# A nanobody against the toxin RelE, one side chain at a time

The starting design is a nanobody that lays its CDR2 and CDR3 loops across a helical face of its target, the addiction module toxin RelE from Atopobiaceae.

Target sequence: MAYDVTYTEPAELDKERIVAYLVLEKQSRQAAERFLADVDHVVENLANMPKTYSAVTDGRAAEAGYRKAGFSSYVALYRVLDKTVEIDRIFHAKQDYARLL

Starting nanobody: QLQLVESGGGLVQAGGSMRLSCAASGTISLDTMGWHRQAPGKQRELVARISKYFIDYDDSVKGRFTISRDNTKNTVYLQMNSLKVEDTAVYYCAAISFRIYGGRYGVQAYWGQGTQVTVSS

Backbone model:
């Protein structure tokens, strides 16, 4: 594998919160399982092709070098560092304009 | 097989305190545990939940309720202070377990049978 993919603590929090919401509030284990599988697929893509998803183009996130990987109704914000990909946030796409970073 | 058993509910006067407990029977590792409540005629709603990474509270209970967890006993607690009549509800323990079978995630959810909390004025 070319790149190590890591999660920040906020990204781990985001992932667990999304699962808890899907399972306990939406009562859909299938949606939670699909979400986790989709995250793993994104991680595989990032390990092999870290720049395959779009760069963020505006604001503080763009200046910090963030990219965004969309999957289903979600977005992972990440950065490509020296041989490492760091996933900083995972959020529902409806909220990607409100409070990133 | 995993069962969640709530205890500690009952009747309390407004302004009082009460502590709920929920013990998980079994050997399954639980990633998230928490409490939801359902008042008469209303939908079940989140009260608080706790995991390795986060603690969440509903805004209506922030500053009054504290969730905590004893991982050695697979037990979650809810300390409820400054209780109000509107806190009256059946309180349900909930938990989530993640498993990996052959490279696929299995997500399981568990619910307790509920314990009544009644706050009188």
């Amino acid at each position: 594998m070319a790149y190590d993919v890591t999660y920040t603590e906020p990204a781990e929090l985001d992932k667990e919160r999304i699962v808890a919401y899907l399972v306990l509030e939406k009562q859909s284990r299938q949606a939670a399982e699909r979400f986790l599988a989709d995250v793993d697929h994104v991680v595989e893509n990032l390990a092999n092709m870290p720049k395959t998803y779009s760069a963020v183009t505006d604001g503080r996130a763009a200046e910090a070098g963030y990219r965004k990987a969309g999957f289903s109704s979600y977005v992972a914000l990440y950065r490509v560092l020296d041989k490492t990909v760091e996933i900083d946030r995972i959020f529902h796409a409806k909220q990607d304009y409100a409070r990133l970073l | 097989q995993l069962q969640l058993v709530e205890s500690g509910g009952g009747l309390v006067q407004a302004g009082g305190s009460m502590r709920l407990s929920c013990a998980a029977s079994g050997t399954i590792s639980l990633d998230t545990m928490g409490w939801h409540r359902q008042a008469p005629g209303k939908q079940r709603e989140l009260v608080a939940r706790i995991s390795k990474y986060f603690i969440d509270y509903d805004d209506s209970v922030k500053g009054r309720f504290t969730i905590s967890r004893d991982n050695t006993k697979n037990t979650v607690y809810l300390q409820m202070n400054s209780l109000k009549v509107e806190d009256t509800a059946v309180y349900y323990c909930a938990a989530i377990s993640f498993r990996i079978y052959g490279g696929r995630y299995g997500v399981q959810a568990y619910w307790g049978q509920g314990t009544q909390v009644t706050v009188s004025s």

All structures and outcomes here are computed, not measured: each effect comes from comparing predicted interfaces. Numbering runs sequentially along each chain and follows no antibody scheme.

CDR2 meets the target from Glu12 to Ala20 and reaches Glu25. CDR3 covers the target's nonpolar Val19, Ala20, Val23 and Leu24 and extends along the stretch from Arg29 to Asp40. Each step makes one mutation in the incumbent, the best nanobody so far, and is judged against it.

## Nonpolar contacts in both loops

Problem: The binder's Val107 touches target Val23, Ala32 and Glu33, with backbone hydrogen bonds to Arg29 and Glu33. What does V107M do?

Solution: It is predicted to impair binding and is dropped. No reliable pose emerges, but methionine may be too long for this space.

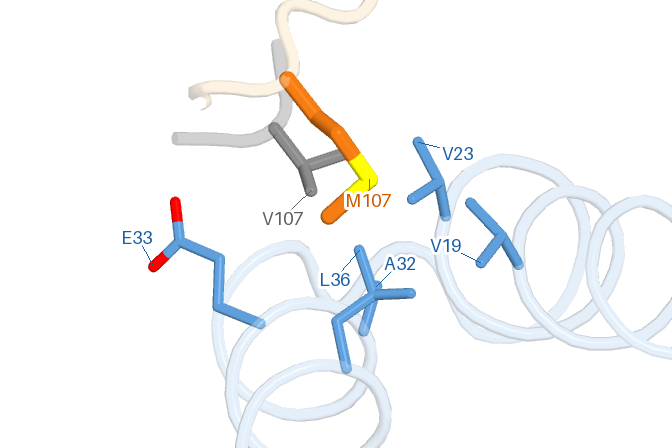
V107M, with the old side chain in gray, the new one in orange, and target Val19, Val23, Ala32, Glu33 and Leu36 in blue. These views use one predicted model apiece and draw its polar contacts as dashes; a bond that most other predictions lack is treated as absent in the text.

Problem: In CDR2, Phe54 rests against target Leu13, Glu16 and Arg17. How does F54R fare?

Solution: The variant is expected to be a weaker binder, so Phe54 stays. Its placement is uncertain, though a positive charge plausibly sits poorly beside Leu13 and Arg17.

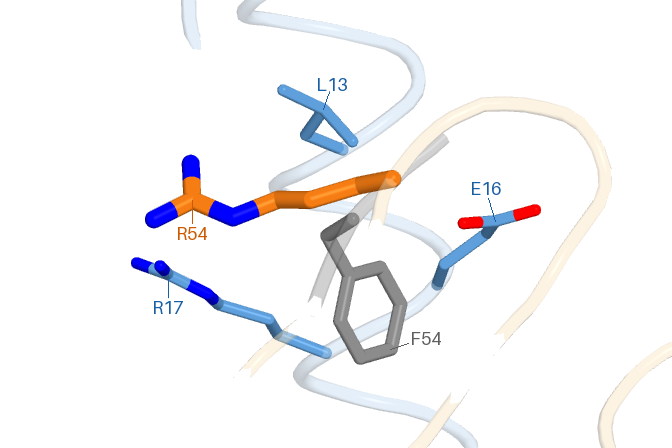
F54R with target Leu13, Glu16 and Arg17.

Problem: Ala94, at the base of CDR3, touches target Leu24. What follows from A94V?

Solution: Predicted binding is essentially unchanged, and the incumbent stands. Valine meets the same leucine, so its extra carbons seem to fit without adding much.

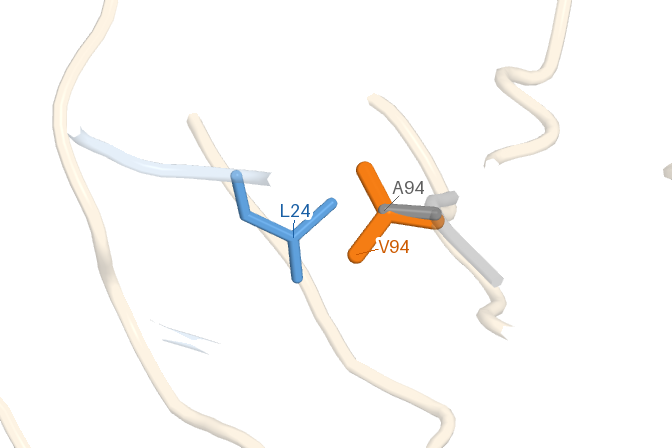
A94V beside target Leu24.

Problem: V107N puts an amide where the binder's valine meets target Val23, Ala32 and Glu33. What is the effect?

Solution: The mutation is predicted to be severely damaging and is discarded. There is no dependable pose to inspect. Burying a polar group beside Val23 and Ala32 probably costs hydrogen bonds to water that those side chains cannot replace.

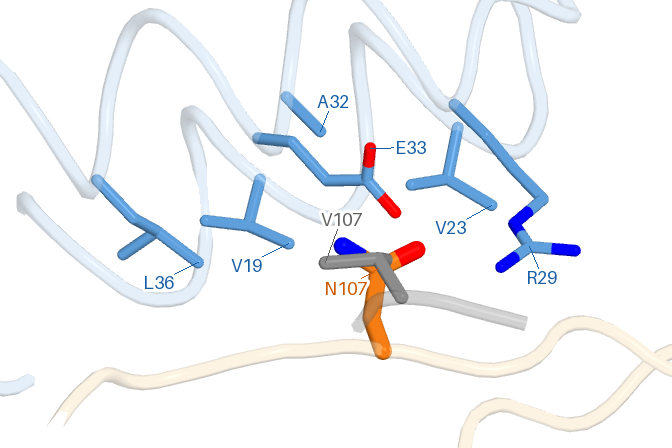
V107N among target Val23, Arg29, Ala32 and Glu33.

Problem: F54L swaps the CDR2 ring lying on target Leu13, Glu16 and Arg17 for a branched chain. What happens?

Solution: Predicted binding is improved, and this variant becomes the incumbent. In a shifted pose, Leu54 touches target Glu9, Glu12 and Leu13, while binder Asp56, Tyr105 and Ala109 gain contacts with Leu13, Glu33 and Val23, respectively. Binder Arg49 loses its salt bridge to Glu25, and Val107 its backbone bond to Arg29. The smaller side chain may let both loops settle more comfortably overall.

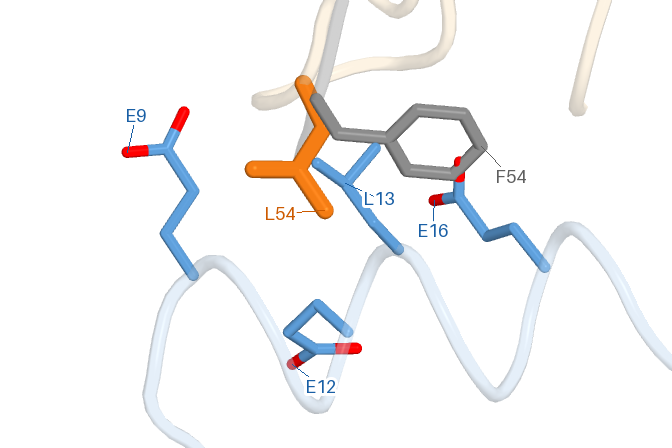
F54L with target Glu9, Glu12, Leu13 and Glu16, the old binder overlaid on the new pose.

## The central patch and its charged borders

Problem: Ile96 in CDR3 covers target Ala20, Val23 and Leu24. Does I96L, a switch to its isomer, matter?

Solution: It is predicted to impair binding, so isoleucine remains. Leucine reaches the same residues, but binder Leu54 trades target Glu9 and Glu12 for Arg17, and binder Asp56 leaves Leu13. The altered branching may shift how CDR2 sits in this incumbent.

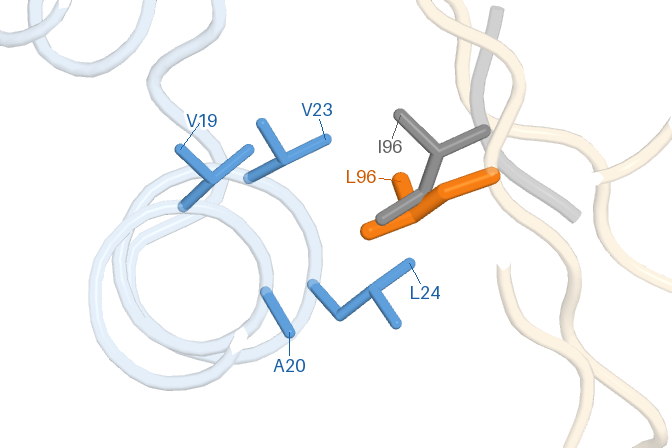
I96L against target Val19, Ala20, Val23 and Leu24.

Problem: The binder's Arg49 now lies near target Arg17, another positive charge. What does R49K bring?

Solution: This variant is expected to be a far weaker binder and is set aside. It has no trustworthy pose, and the old contacts do not explain the loss. Since lysine keeps the charge, arginine's reach or hydrogen bonding may be what counts.

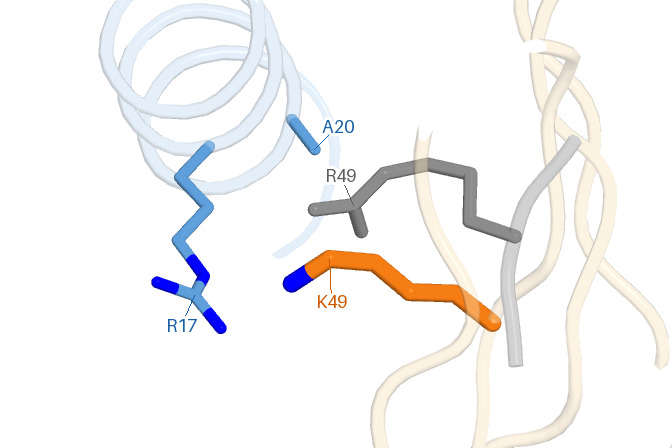
R49K near target Arg17 and Ala20.

Problem: I96T places a hydroxyl where the binder's isoleucine meets target Ala20, Val23 and Leu24. How does binding respond?

Solution: Predicted binding is reduced, and Ile96 is kept. The geometry is unresolved, but a shorter, more polar residue would likely cover this hydrophobic patch less well.

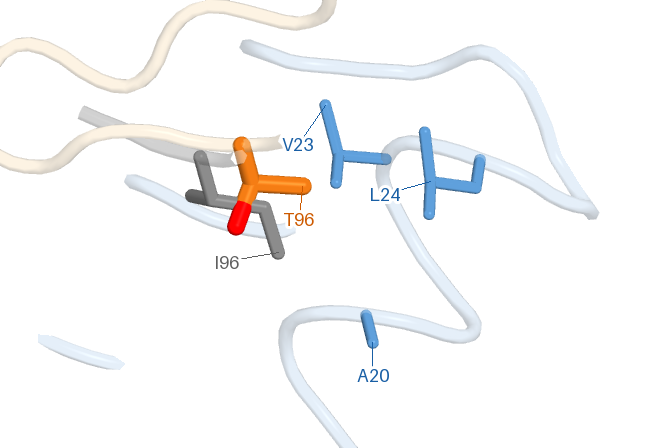
I96T with target Ala20, Val23 and Leu24.

Problem: Asp56 in CDR2 touches target Leu13 and forms a salt bridge with Arg17. What comes of D56R?

Solution: The reversal is predicted to be damaging and is not kept. Arg56 lies against target Arg17, so repulsion presumably replaces attraction. Binder Leu54 also loses Glu9 and Glu12, and binder Ala109 loses Val23.

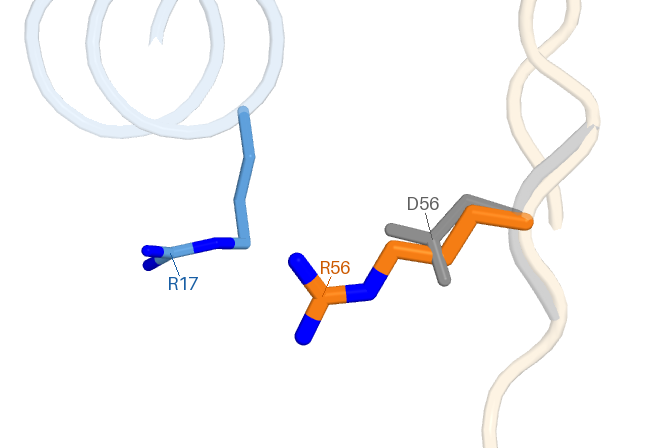
D56R beside target Arg17, the old binder overlaid on the new pose.

Problem: The binder's Val107 still contacts target Val23, Ala32 and Glu33, with a backbone bond to Glu33. How does the similarly shaped V107T compare?

Solution: It is expected to be a weaker binder, so valine stays. Threonine adds a hydrogen bond to Glu33 and a backbone bond to Arg29, but leaves Val23 and Ala32. Binder Gln108 also parts from Arg29, and binder Ala109 from Val23 and Leu24. The new bonds apparently fail to repay the lost nonpolar contact.

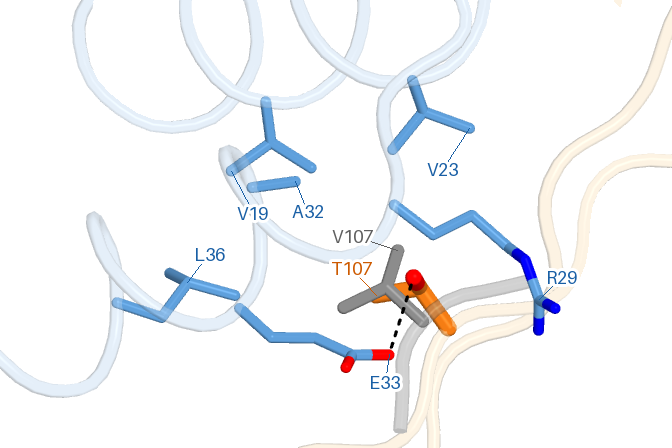
V107T among target Val23, Arg29, Ala32 and Glu33.

## Around the target's Glu16, Arg17 and Val19

Problem: Ser51 in CDR2 hydrogen-bonds to target Glu16. What happens when S51G removes its side chain?

Solution: Predicted binding is greatly improved, and S51G joins F54L in the incumbent. Gly51 only grazes Glu16, but its neighbour Lys52 gains a backbone hydrogen bond to that residue. Binder Arg49 regains its bridge to Glu25 and framework His36 reaches target Leu24, although Leu54 gives up Glu9 and Glu12, and Asp56 gives up Leu13. Glycine's small size or flexibility probably lets the loop seat more closely.

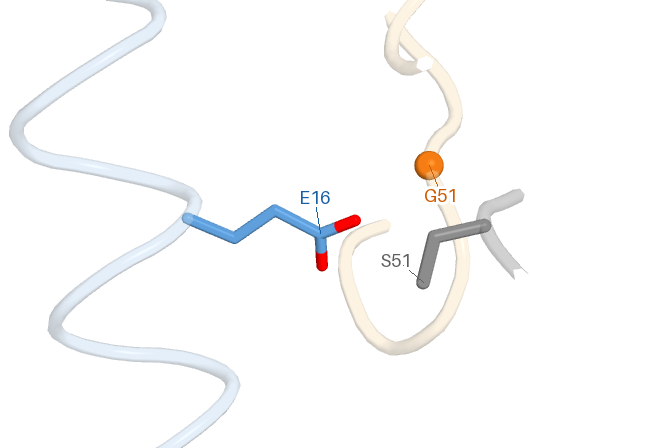
S51G beside target Glu16.

Problem: Phe98 in CDR3 now lies against target Val19 and Leu36. What does F98M do?

Solution: It is predicted to be advantageous and is carried forward. Methionine keeps only the Leu36 contact, so the contacts alone do not explain the gain. A flexible chain may fit more easily than a rigid ring.

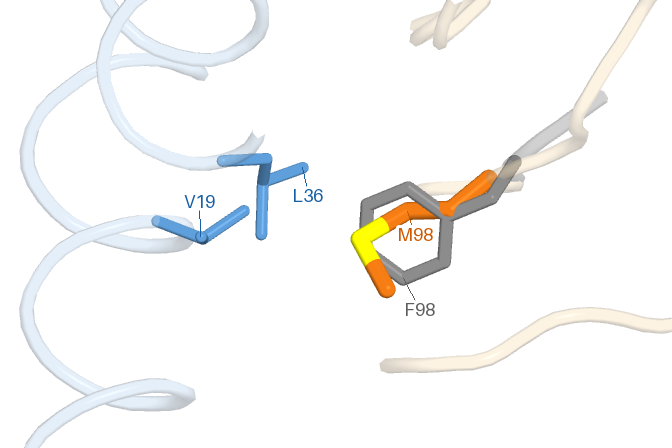
F98M with target Val19 and Leu36.

Problem: The binder's Asp56 pairs with target Arg17. Does lengthening it through D56E make a difference?

Solution: The mutation is predicted to be tolerated, with no clear gain, so aspartate remains. Glutamate keeps the salt bridge and also leans on Arg17. Taken with D56R, this suggests that charge matters more than length.

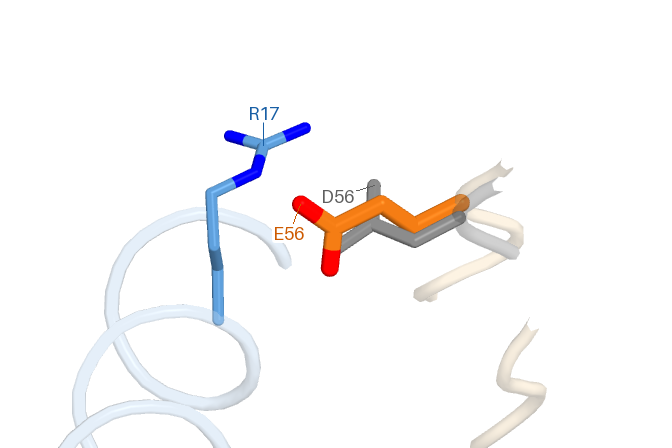
D56E beside target Arg17.

Problem: The binder's Leu54 now touches target Leu13, Glu16 and Arg17, with a backbone hydrogen bond to Glu16. How does L54Y fare?

Solution: Predicted binding is reduced, and leucine stays. Tyrosine meets the same residues but lacks the backbone bond. As with phenylalanine, a bulky ring may hinder the loop's seating.

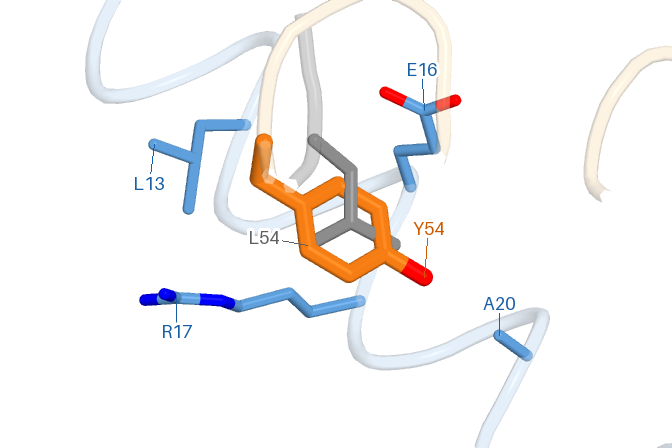
L54Y with target Leu13, Glu16, Arg17 and Ala20.

## CDR3 around the target's Val23

Problem: The binder's Ile96 still covers target Ala20, Val23 and Leu24. What does I96L do with Gly51 and Met98 present?

Solution: This time predicted binding is about unchanged, and the incumbent holds. Leucine keeps those contacts and adds target Val19. CDR2 loses nothing here, which may explain the contrast with the earlier step: a mutation's effect can depend on its background.

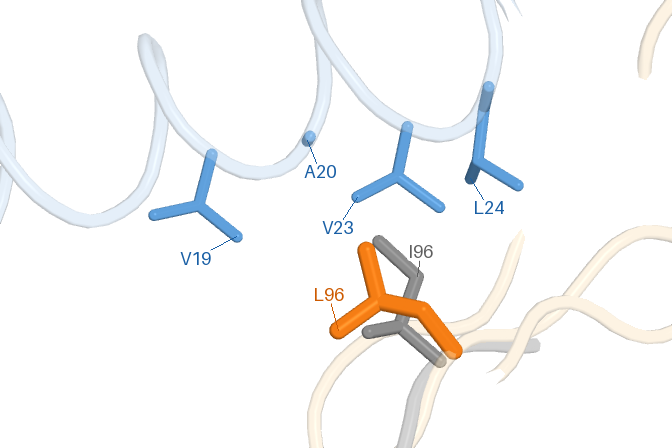
I96L among target Val19, Ala20, Val23 and Leu24.

Problem: The binder's Val107 touches target Val23 and Glu33 and keeps its backbone bond to Glu33. What results from V107A?

Solution: Alanine is predicted to be tolerated but does not displace valine. It leaves Val23, while touching both Arg29 and Glu33 and forming backbone bonds to them. Given the methionine, asparagine and threonine variants, being small and nonpolar seems to be what matters.

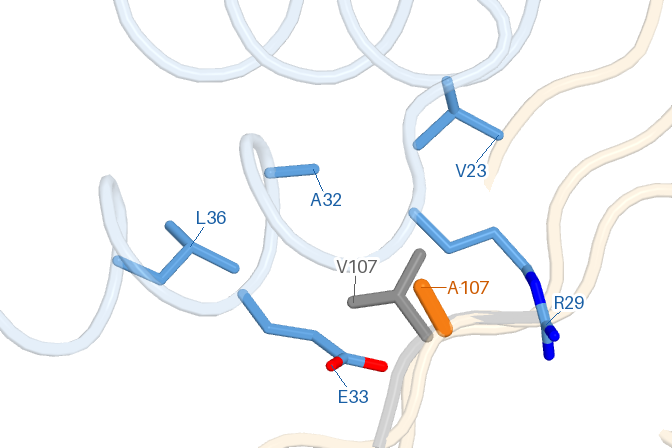
V107A among target Val23, Arg29, Ala32 and Glu33.

## The whole interface

The best design combines S51G, F54L and F98M. Its interface is modelled with confidence, and it is expected to be a far stronger binder than the start.

Final nanobody: QLQLVESGGGLVQAGGSMRLSCAASGTISLDTMGWHRQAPGKQRELVARIGKYLIDYDDSVKGRFTISRDNTKNTVYLQMNSLKVEDTAVYYCAAISMRIYGGRYGVQAYWGQGTQVTVSS

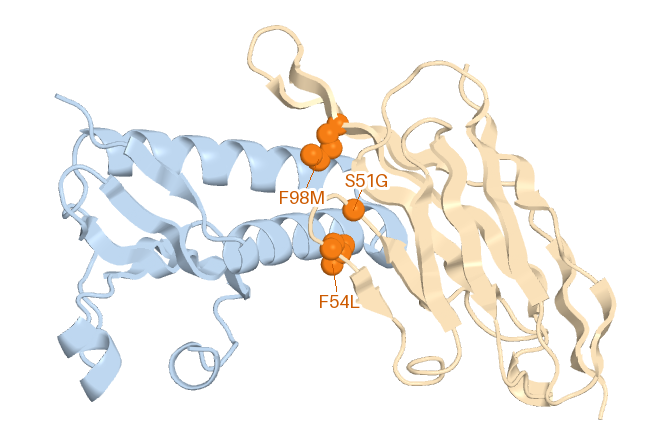
The final complex, with the target pale blue, the binder pale orange and the side chains that differ from the start as orange spheres.

In CDR2, the predictions favor glycine at 51 and leucine at 54, with backbone hydrogen bonds linking binder residues 52 to 54 to target Glu16. They also favor arginine at 49, bridging to target Glu25, and an acidic residue at 56, facing target Arg17.

In CDR3, they favor isoleucine at 96 over target Ala20, Val23 and Leu24, with leucine comparable only in the later background. Methionine suits 98, beside target Leu36, and valine or alanine suits 107. Binder His36, Ala94 and Trp111 surround target Leu24, while binder Tyr53 and Tyr105, neither of them varied, cover the ends of the site.

The predictions argue against serine at 51, rings or arginine at 54, lysine at 49, positive charge at 56, polar side chains at 96 or 107, and a long one at 107.